# Substitutions in a nanobody designed against YoeB

The target was the bacterial putative mRNA interferase YoeB.

Target sequence: MYPIHLSKKAVKDIASLRKENPKYAAKLWDLILDIFKHPFTGIGEPEALKGDLRGWWSRRITQKHRLVYRIKNEVLEIASCYGHYGDK

Starting nanobody, numbered sequentially along the chain: QVQLVESGGGSVQPGGSLRLSCVVSGYTDDILLVGWFRQVPGKGLEWVSGIIRVFDIKYYADSVKGRFTISQDNAKNTVYLQMNSLKPEDTAMYYCAAGRGISFGEESYDYWGKGTQVTVSS

Modelled complex:
Amino acid sequence: MYPIHLSKKAVKDIASLRKENPKYAAKLWDLILDIFKHPFTGIGEPEALKGDLRGWWSRRITQKHRLVYRIKNEVLEIASCYGHYGDK
Amino acid sequence: QVQLVESGGGSVQPGGSLRLSCVVSGYTDDILLVGWFRQVPGKGLEWVSGIIRVFDIKYYADSVKGRFTISQDNAKNTVYLQMNSLKPEDTAMYYCAAGRGISFGEESYDYWGKGTQVTVSS
Repeated sequence: MYPIHLSKKAVKDIASLRKENPKYAAKLWDLILDIFKHPFTGIGEPEALKGDLRGWWSRRITQKHRLVYRIKNEVLEIASCYGHYGDK
Repeated sequence: QVQLVESGGGSVQPGGSLRLSCVVSGYTDDILLVGWFRQVPGKGLEWVSGIIRVFDIKYYADSVKGRFTISQDNAKNTVYLQMNSLKPEDTAMYYCAAGRGISFGEESYDYWGKGTQVTVSS
């Protein structure tokens, strides 16, 4: 079981998901539990990210919200979970 | 450094209620889990309830489900345990604990309070 590290953005993003629809935060929790079982496969269409996000992975929360995470030094790091990565 | 201070223990008749408080100082963003454990002298620790802070997800041991309610006030860095319908078997030292894991075993908790005594007797 990995310890979890939430970035400051991820903490704010979780609050935003809960406010928008509590089911989105519940889905995020389901994704986190699935990551502990198999970090790079499973629910939410896991995808290795490229470019500036190399080393990071995504999973789908909804059509517009993605979980961005990585496993590094036996820690599950969550960078963001509101909106889509790469938005400008 | 994370410190936890429990309060609200005391003596109560069977069927009574108590509310425990756990004030957490020195929080870091990676402290996700706050929980309550209890211990009767000469026995091991028993997990009672836990909360995943940022998600506000709450869990209870079967022995207390329906009677105990965990809650939080993040503005006060405080986690509460409302204990209703208390029974003599709820008599124990109650500990607040905090950690970075998401499982409810004692290995997931890095920081522990000193405890507050709850006594339920006639």

All structures and binding effects described here were predicted by computation, and none was measured.

Trial 1. Asp30→Ser/Ile57→Pro/Arg100→Lys was evaluated, and the resulting nanobody was predicted to bind about as tightly as its parent, the starting design. The substitutions removed a negative charge from CDR1, placed a backbone-constraining proline in CDR2 and exchanged one basic residue for another in CDR3. Neither design could be placed reliably on the target, so no contacts could be compared, and the parent was retained.

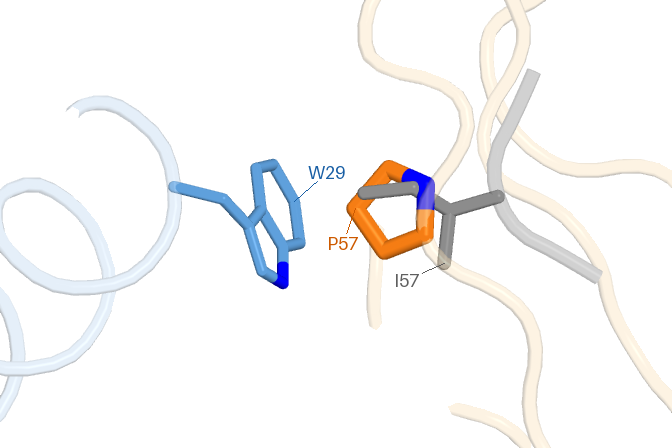
Binder Ile57→Pro beside target Trp29, with the old side chain in gray, the new one in orange and the target residue in blue. Each close-up shows one of several predicted models, with close polar atoms joined by dashes; the text goes by what most predictions agree on, which may be fewer bonds.

Trial 2. The outcome of Asp30→Leu/Phe55→Trp/Arg100→Phe was a loss in predicted engagement of the target. Two charged loop residues of the binder became hydrophobic, and an aromatic side chain in CDR2 grew larger. The added nonpolar surface did not yield a well-defined binding mode, which left the loss without a structural explanation. The variant was discarded.

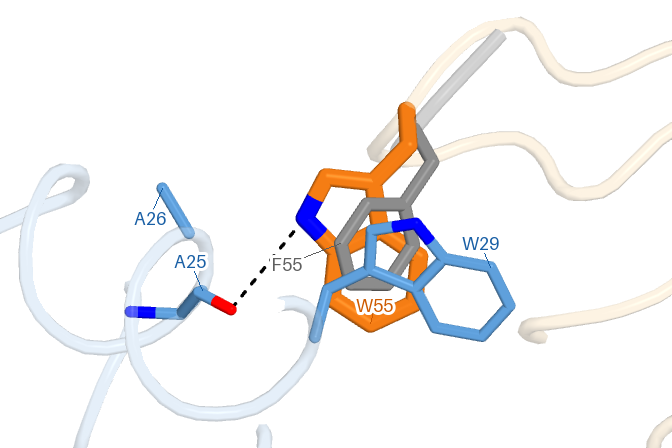
Binder Phe55→Trp near target Ala25, Ala26 and Trp29, with the parent superposed on the variant's pose.

Trial 3. After Ser108→Tyr, predicted affinity for the target was essentially unchanged. A small polar side chain in CDR3 gave way to a phenol ring capable of covering more surface, but the position of the nanobody on the target remained uncertain. The substitution was not adopted.

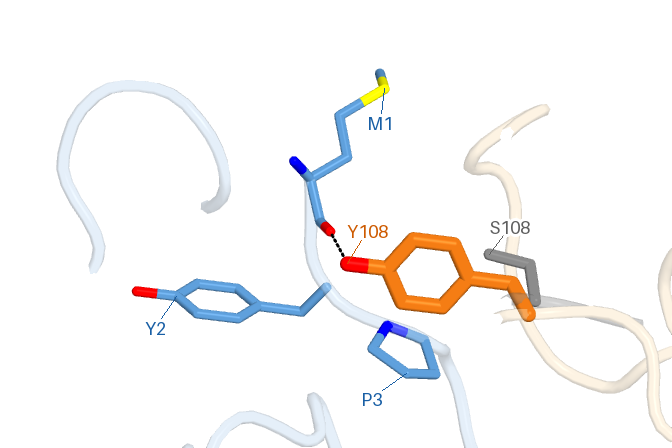
Binder Ser108→Tyr near target Met1, Tyr2 and Pro3, with the parent superposed on the variant's pose.

Trial 4. Leu32→Ser pushed predicted binding downward. This CDR1 position lost a branched hydrocarbon side chain in exchange for a short hydroxyl-bearing one. Side-chain bulk may have been useful there, although neither model was dependable enough to identify a partner on the target. The binder kept Leu32.

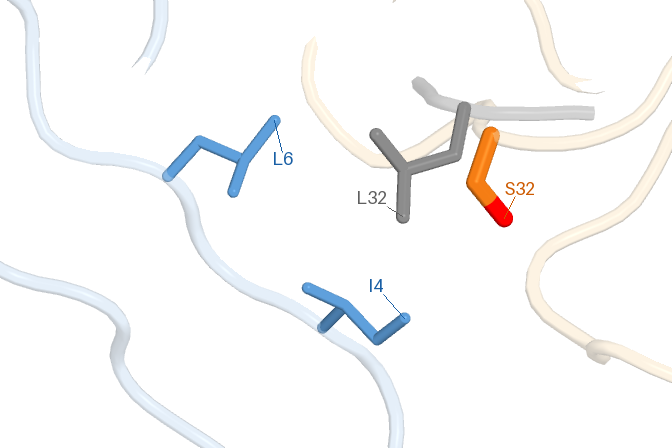
Binder Leu32→Ser with target Ile4 and Leu6.

Trial 5. Following Phe55→Leu, the complex was predicted to be less stable. Leucine preserved the hydrophobic character of this CDR2 position but lacked the broad, flat ring, suggesting that size or shape mattered as well. With no reliable placement for either design, the loss could not be traced to a contact, and the starting design remained the parent.

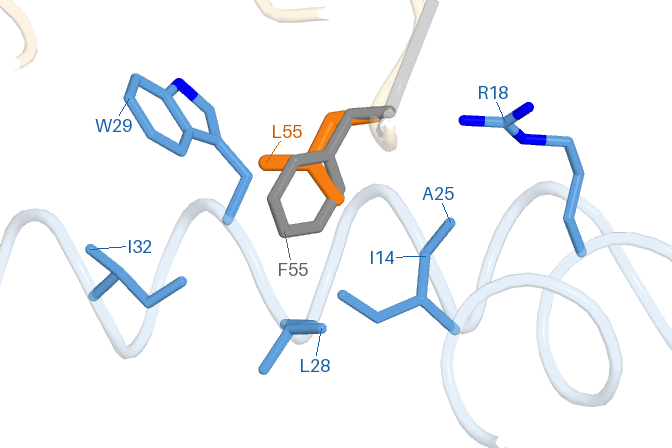
Binder Phe55→Leu among target Ile14, Arg18, Ala25, Leu28, Trp29 and Ile32.

Trial 6. Arg100→Lys/Gly101→Leu/Ser108→Tyr amounted to a large improvement in predicted binding. Unlike its parent, this CDR3 variant adopted a defined position on the target. Binder Leu101 rested against target Pro3 and His5, binder Tyr108 also met target Pro3, and binder Lys100 made no persistent contact. Leucine and tyrosine plausibly supplied nonpolar surface suited to the proline ring and the adjoining strand of the target. Ser108→Tyr alone had been neutral in trial 3, but the three substitutions may have acted together, and no single one could be credited. The variant became the parent.

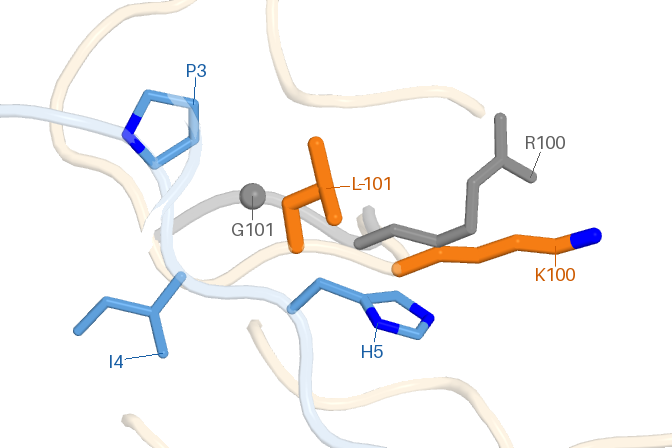
Binder Gly101→Leu and Arg100→Lys near target Pro3, Ile4 and His5, with the earlier binder superposed on the new pose.

Trial 7. Phe104→Ser was evaluated, and the resulting nanobody was predicted to be a looser binder than the parent. The CDR3 phenylalanine had lain against target Met1, whereas serine only grazed it. Aromatic rings pair well with the flexible, sulfur-containing side chain of methionine, and losing that contact probably contributed. The binder kept Phe104.

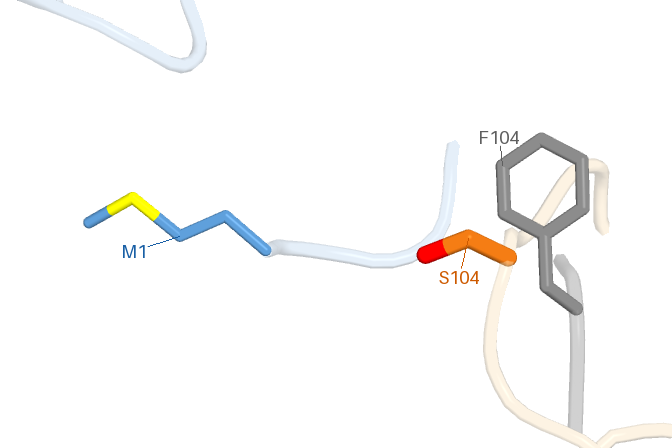
Binder Phe104→Ser beside target Met1.

Trial 8. The outcome of Val54→Tyr/Asp56→Thr/Phe104→Tyr was a large loss in predicted engagement. In CDR2, Tyr54 preserved the contact with target Ile14 and the backbone hydrogen bond to target Arg18, and additionally reached target Leu6 and Val11. Binder residue 56 only brushed that arginine in either form, while binder Tyr104 made glancing contacts with target Met1 and Lys37 in place of firm contact with the methionine. Elsewhere, binder Leu32 gained target Ile4, but CDR3 loosened: its Leu101 lost target His5, and its Ile102 lost both target Leu6 and a main-chain hydrogen bond with target Ile4. Disruption along this target strand probably outweighed the new contacts, although the responsible substitution was not isolated. The parent was retained.

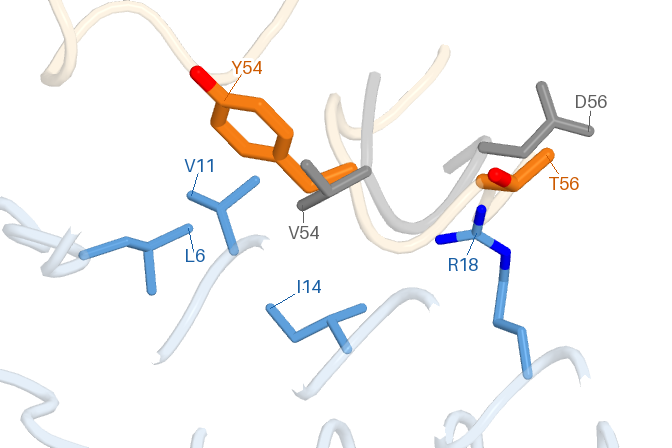
Binder Val54→Tyr and Asp56→Thr with target Leu6, Val11, Ile14 and Arg18.

Trial 9. After Leu33→Ser, predicted affinity was about the same. Neither side chain at this CDR1 position held a lasting contact with the target. Binder Phe104 gained contacts with target Ile4, Trp29 and Phe36, while binder Ser103 lost target Pro3. These rearrangements brought no evident net benefit, and the substitution was not carried forward.

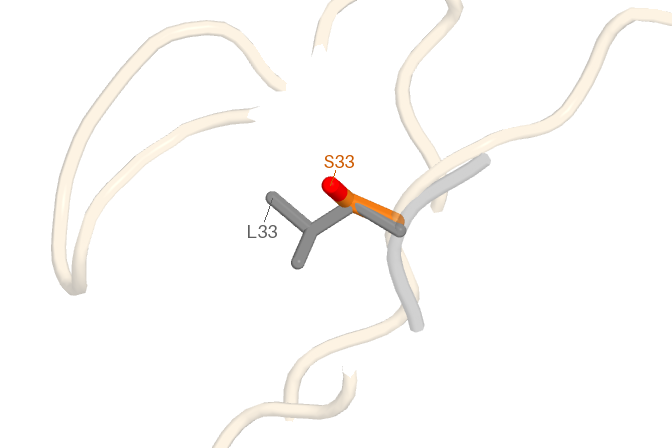
Binder Leu33→Ser, with no target residue near enough to be drawn.

Trial 10. Leu32→Arg pushed predicted binding upward. The CDR1 leucine had contacted target Leu6; arginine maintained that contact, extended to target Val11 and formed a hydrogen bond to the backbone of target Leu6. Binder Val54 also came against target Val11. Arginine probably suited the site because its long aliphatic stem could cover hydrophobic residues while its guanidinium group engaged the main chain, a reach that the serine of trial 4 lacked. The variant became the parent.

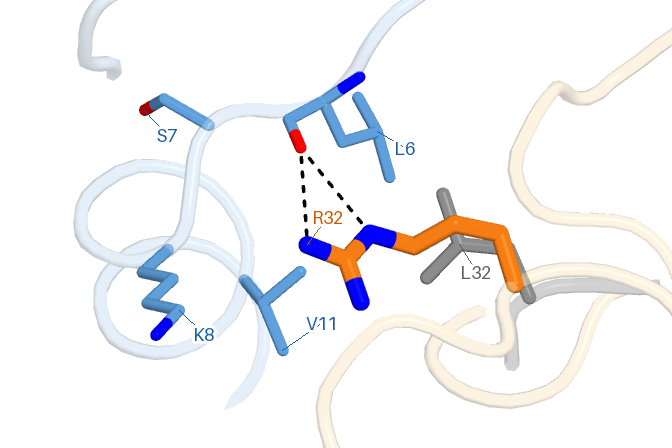
Binder Leu32→Arg with target Leu6, Ser7, Lys8 and Val11.

Trial 11. Following Asp56→Glu/Ile102→Phe/Phe104→Tyr, the complex was predicted to be far less stable. In the parent, binder Ile102 shared a main-chain hydrogen bond with target Ile4 and nestled against target Ile4 and Leu6. Binder Phe104 met target Met1 and Trp29, and binder Asp56 scarcely reached target Arg18. All three side chains grew, and the variant no longer had a reliable placement. A ring at binder position 102 may have crowded the target strand, but the three effects could not be separated. The variant was discarded.

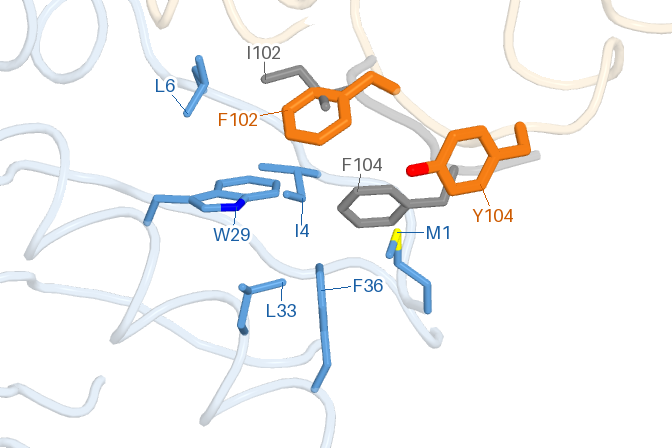
Binder Ile102→Phe and Phe104→Tyr with target Met1, Ile4, Leu6, Trp29, Leu33 and Phe36.

Trial 12. Ile52→Val/Tyr59→Trp/Leu101→Lys amounted to a major setback in predicted binding. Binder Ile52 had leaned on target Trp29, which binder Tyr59 touched only lightly, and binder Leu101 had covered target Pro3 and His5. The variant had no well-defined binding mode. Reshaping CDR2 around the target tryptophan, introducing a charge at a nonpolar CDR3 contact, or both could have been responsible. The parent was retained.

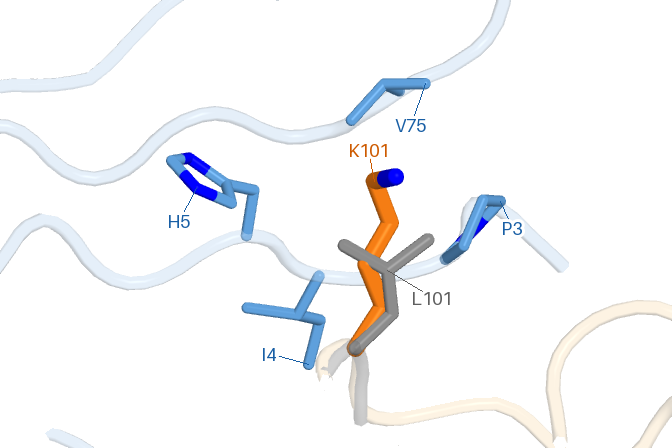
Binder Leu101→Lys with target Pro3, Ile4, His5 and Val75.

Trial 13. Phe55→Leu was evaluated again, now in the current parent, and the resulting nanobody was predicted to be a much looser binder. The phenylalanine ring had spanned Ile14, Leu28 and Trp29 on the helical surface of the target, whereas leucine reached only Ile14 and Trp29. Binder Tyr59 gained a hydrogen bond and closer contact with target Trp29, but this evidently did not compensate. Together with trial 5, the result suggested that the larger ring was needed to fill this hydrophobic site. The binder kept Phe55.

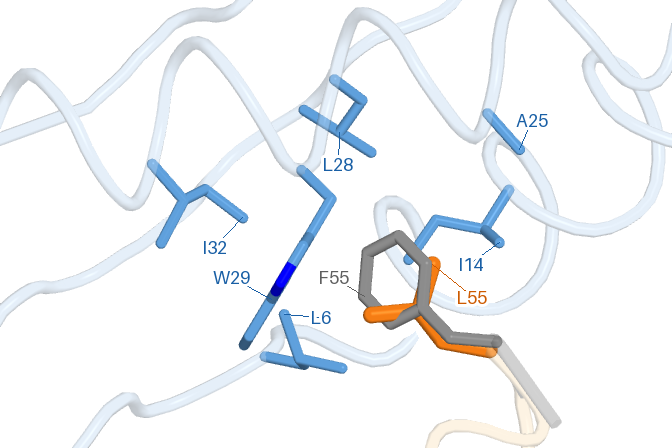
Binder Phe55→Leu among target Leu6, Ile14, Ala25, Leu28, Trp29 and Ile32.

Trial 14. The outcome of Glu107→Arg was an improvement in predicted engagement. The substitution reversed a charge in CDR3, yet neither side chain contacted the target consistently. The one gain was a hydrogen bond from binder Tyr59, in CDR2, to target Trp29. Altered loop conformation or longer-range electrostatics may have contributed, but the contacts did not establish a cause. The variant became the parent.

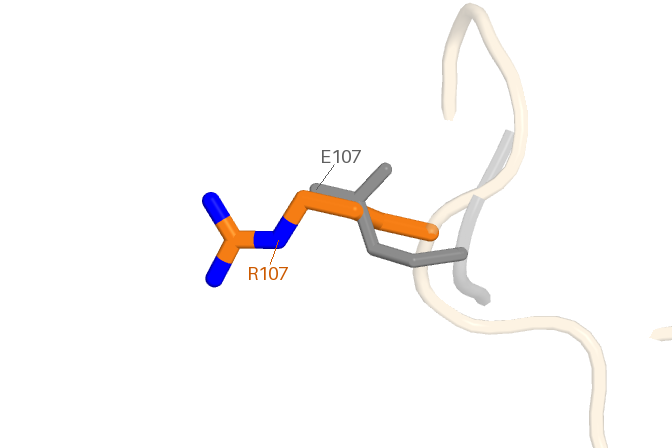
Binder Glu107→Arg, with no target residue near enough to be drawn.

Trial 15. After Thr28→Val/Asp30→Ser/Gly105→Ala, predicted affinity was reduced. Binder Asp30 had made marginal contact with target Lys8, which serine did not maintain; binder positions 28 and 105 had no regular target partner before or after. Loss of a weak charge attraction, or reduced CDR3 flexibility on replacing glycine, could have accounted for the decline, but neither was tested alone. The parent was retained.

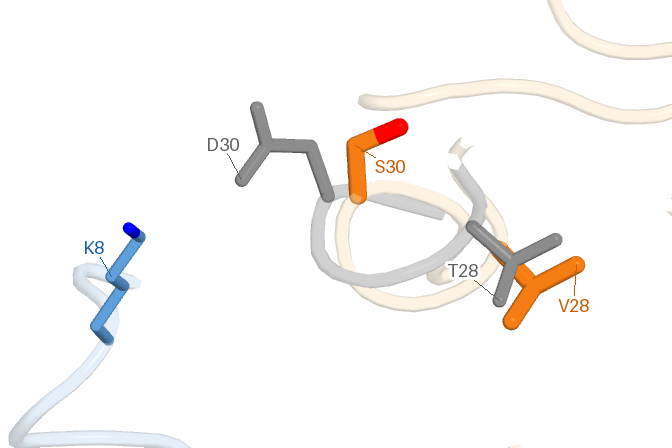
Binder Asp30→Ser and Thr28→Val with target Lys8.

Trial 16. Leu101→Lys pushed predicted binding sharply downward. Lysine still lay against target Pro3 but exchanged the contact with target His5 for one with target Val75. A flexible, charged side chain appeared to be a poor replacement for the compact nonpolar surface of leucine beside this strand. This substitution could therefore have sufficed for the setback in trial 12, although its two companions there were not thereby shown to be harmless. The binder kept Leu101.

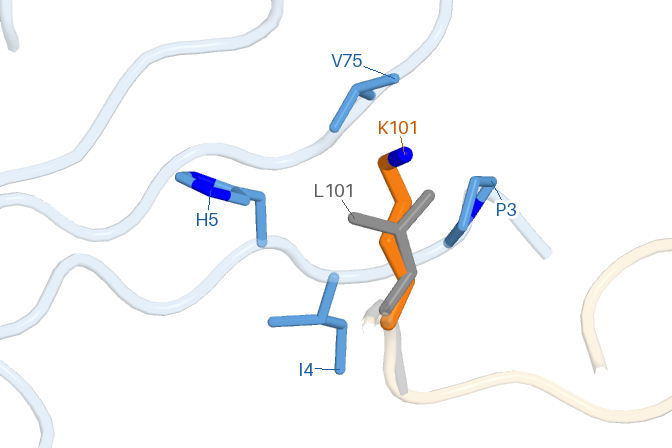
Binder Leu101→Lys beside target Pro3, Ile4, His5 and Val75.

Trial 17. Following Thr28→Val, the complex was predicted to be about equally stable. A methyl group replaced a hydroxyl at a CDR1 position that made no sustained target contact. The hydrogen bond between binder Tyr59 and target Trp29 disappeared at no apparent cost, which weakened it as an explanation for trial 14. The result also suggested that the decline in trial 15 involved one or both of the other substitutions. The parent was retained.

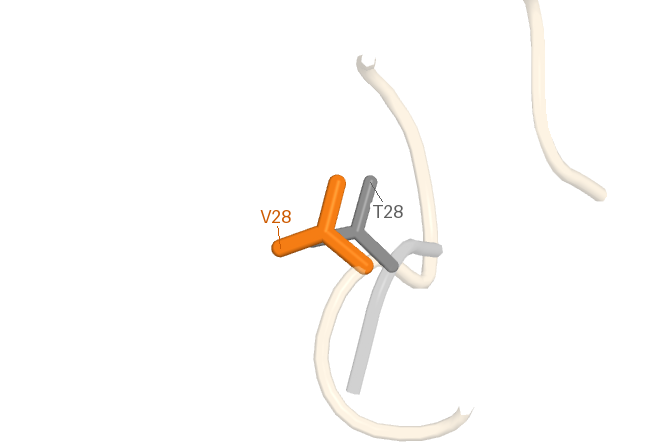
Binder Thr28→Val, with no target residue near enough to be drawn.

Trial 18. Ile102→Tyr amounted to a severe setback in predicted binding. The isoleucine had combined a main-chain hydrogen bond to target Ile4 with close contact against target Ile4 and Leu6; with tyrosine, the nanobody could no longer be positioned with confidence. Isoleucine is β-branched and favors an extended backbone, whereas a bulky ring may have prevented close approach to the target strand. The result for the phenylalanine-containing variant in trial 11 was consistent with this reading. The substitution was discarded.

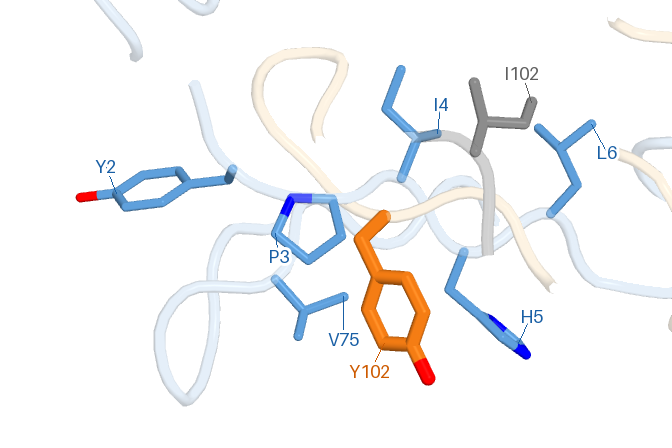
Binder Ile102→Tyr with target Tyr2, Pro3, Ile4, His5, Leu6 and Val75, with the variant superposed on the parent's pose.

The best design overall was that of trial 14, which carried Leu32→Arg/Arg100→Lys/Gly101→Leu/Glu107→Arg/Ser108→Tyr. It was predicted to bind far better than the starting nanobody, and its interface was modelled with moderate confidence.

Final nanobody: QVQLVESGGGSVQPGGSLRLSCVVSGYTDDIRLVGWFRQVPGKGLEWVSGIIRVFDIKYYADSVKGRFTISQDNAKNTVYLQMNSLKPEDTAMYYCAAGKLISFGERYYDYWGKGTQVTVSS

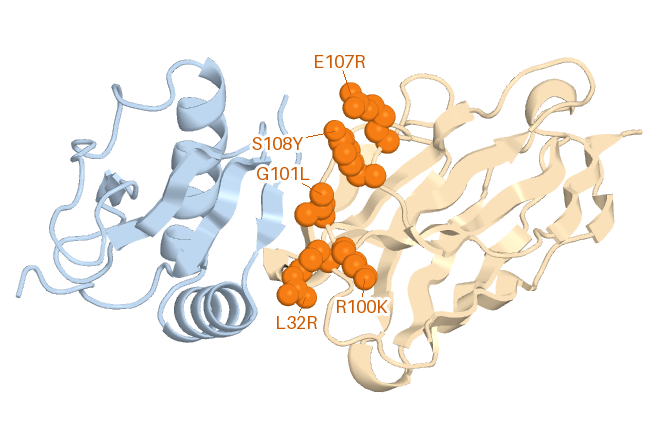
The final complex, with the target in pale blue, the binder in pale orange and the side chains that differ from the starting design as orange spheres.

The predictions favored a binder that engaged two largely hydrophobic surfaces of YoeB. Along the target's N-terminal loop and strand, they favored aliphatic side chains in CDR3: leucine at binder position 101 against target Pro3 and His5, and isoleucine at binder position 102 against target Ile4 and Leu6, with its backbone hydrogen-bonded to the strand. Aromatic residues accompanied these, with binder Phe104 meeting target Met1 and Trp29 and binder Tyr108 meeting target Pro3. At binder position 32, arginine was preferred, combining contact with target Leu6 and Val11 with a hydrogen bond to the target backbone.

On the helical surface, the predictions favored phenylalanine at binder position 55, which in the final model lay among target Ile14, Leu28, Trp29 and Ile32. Binder Val54 covered target Val11 and Ile14 and bonded through its backbone to target Arg18, while binder Ile52, Ile57 and Tyr59 surrounded target Trp29, although none of these four positions was varied alone. Arginine was preferred to glutamate at binder position 107 for reasons that remained unclear. The changes to avoid in the binder, according to the predictions, were serine at position 32 or 104, leucine at 55, lysine at 101 and a bulky aromatic ring at 102.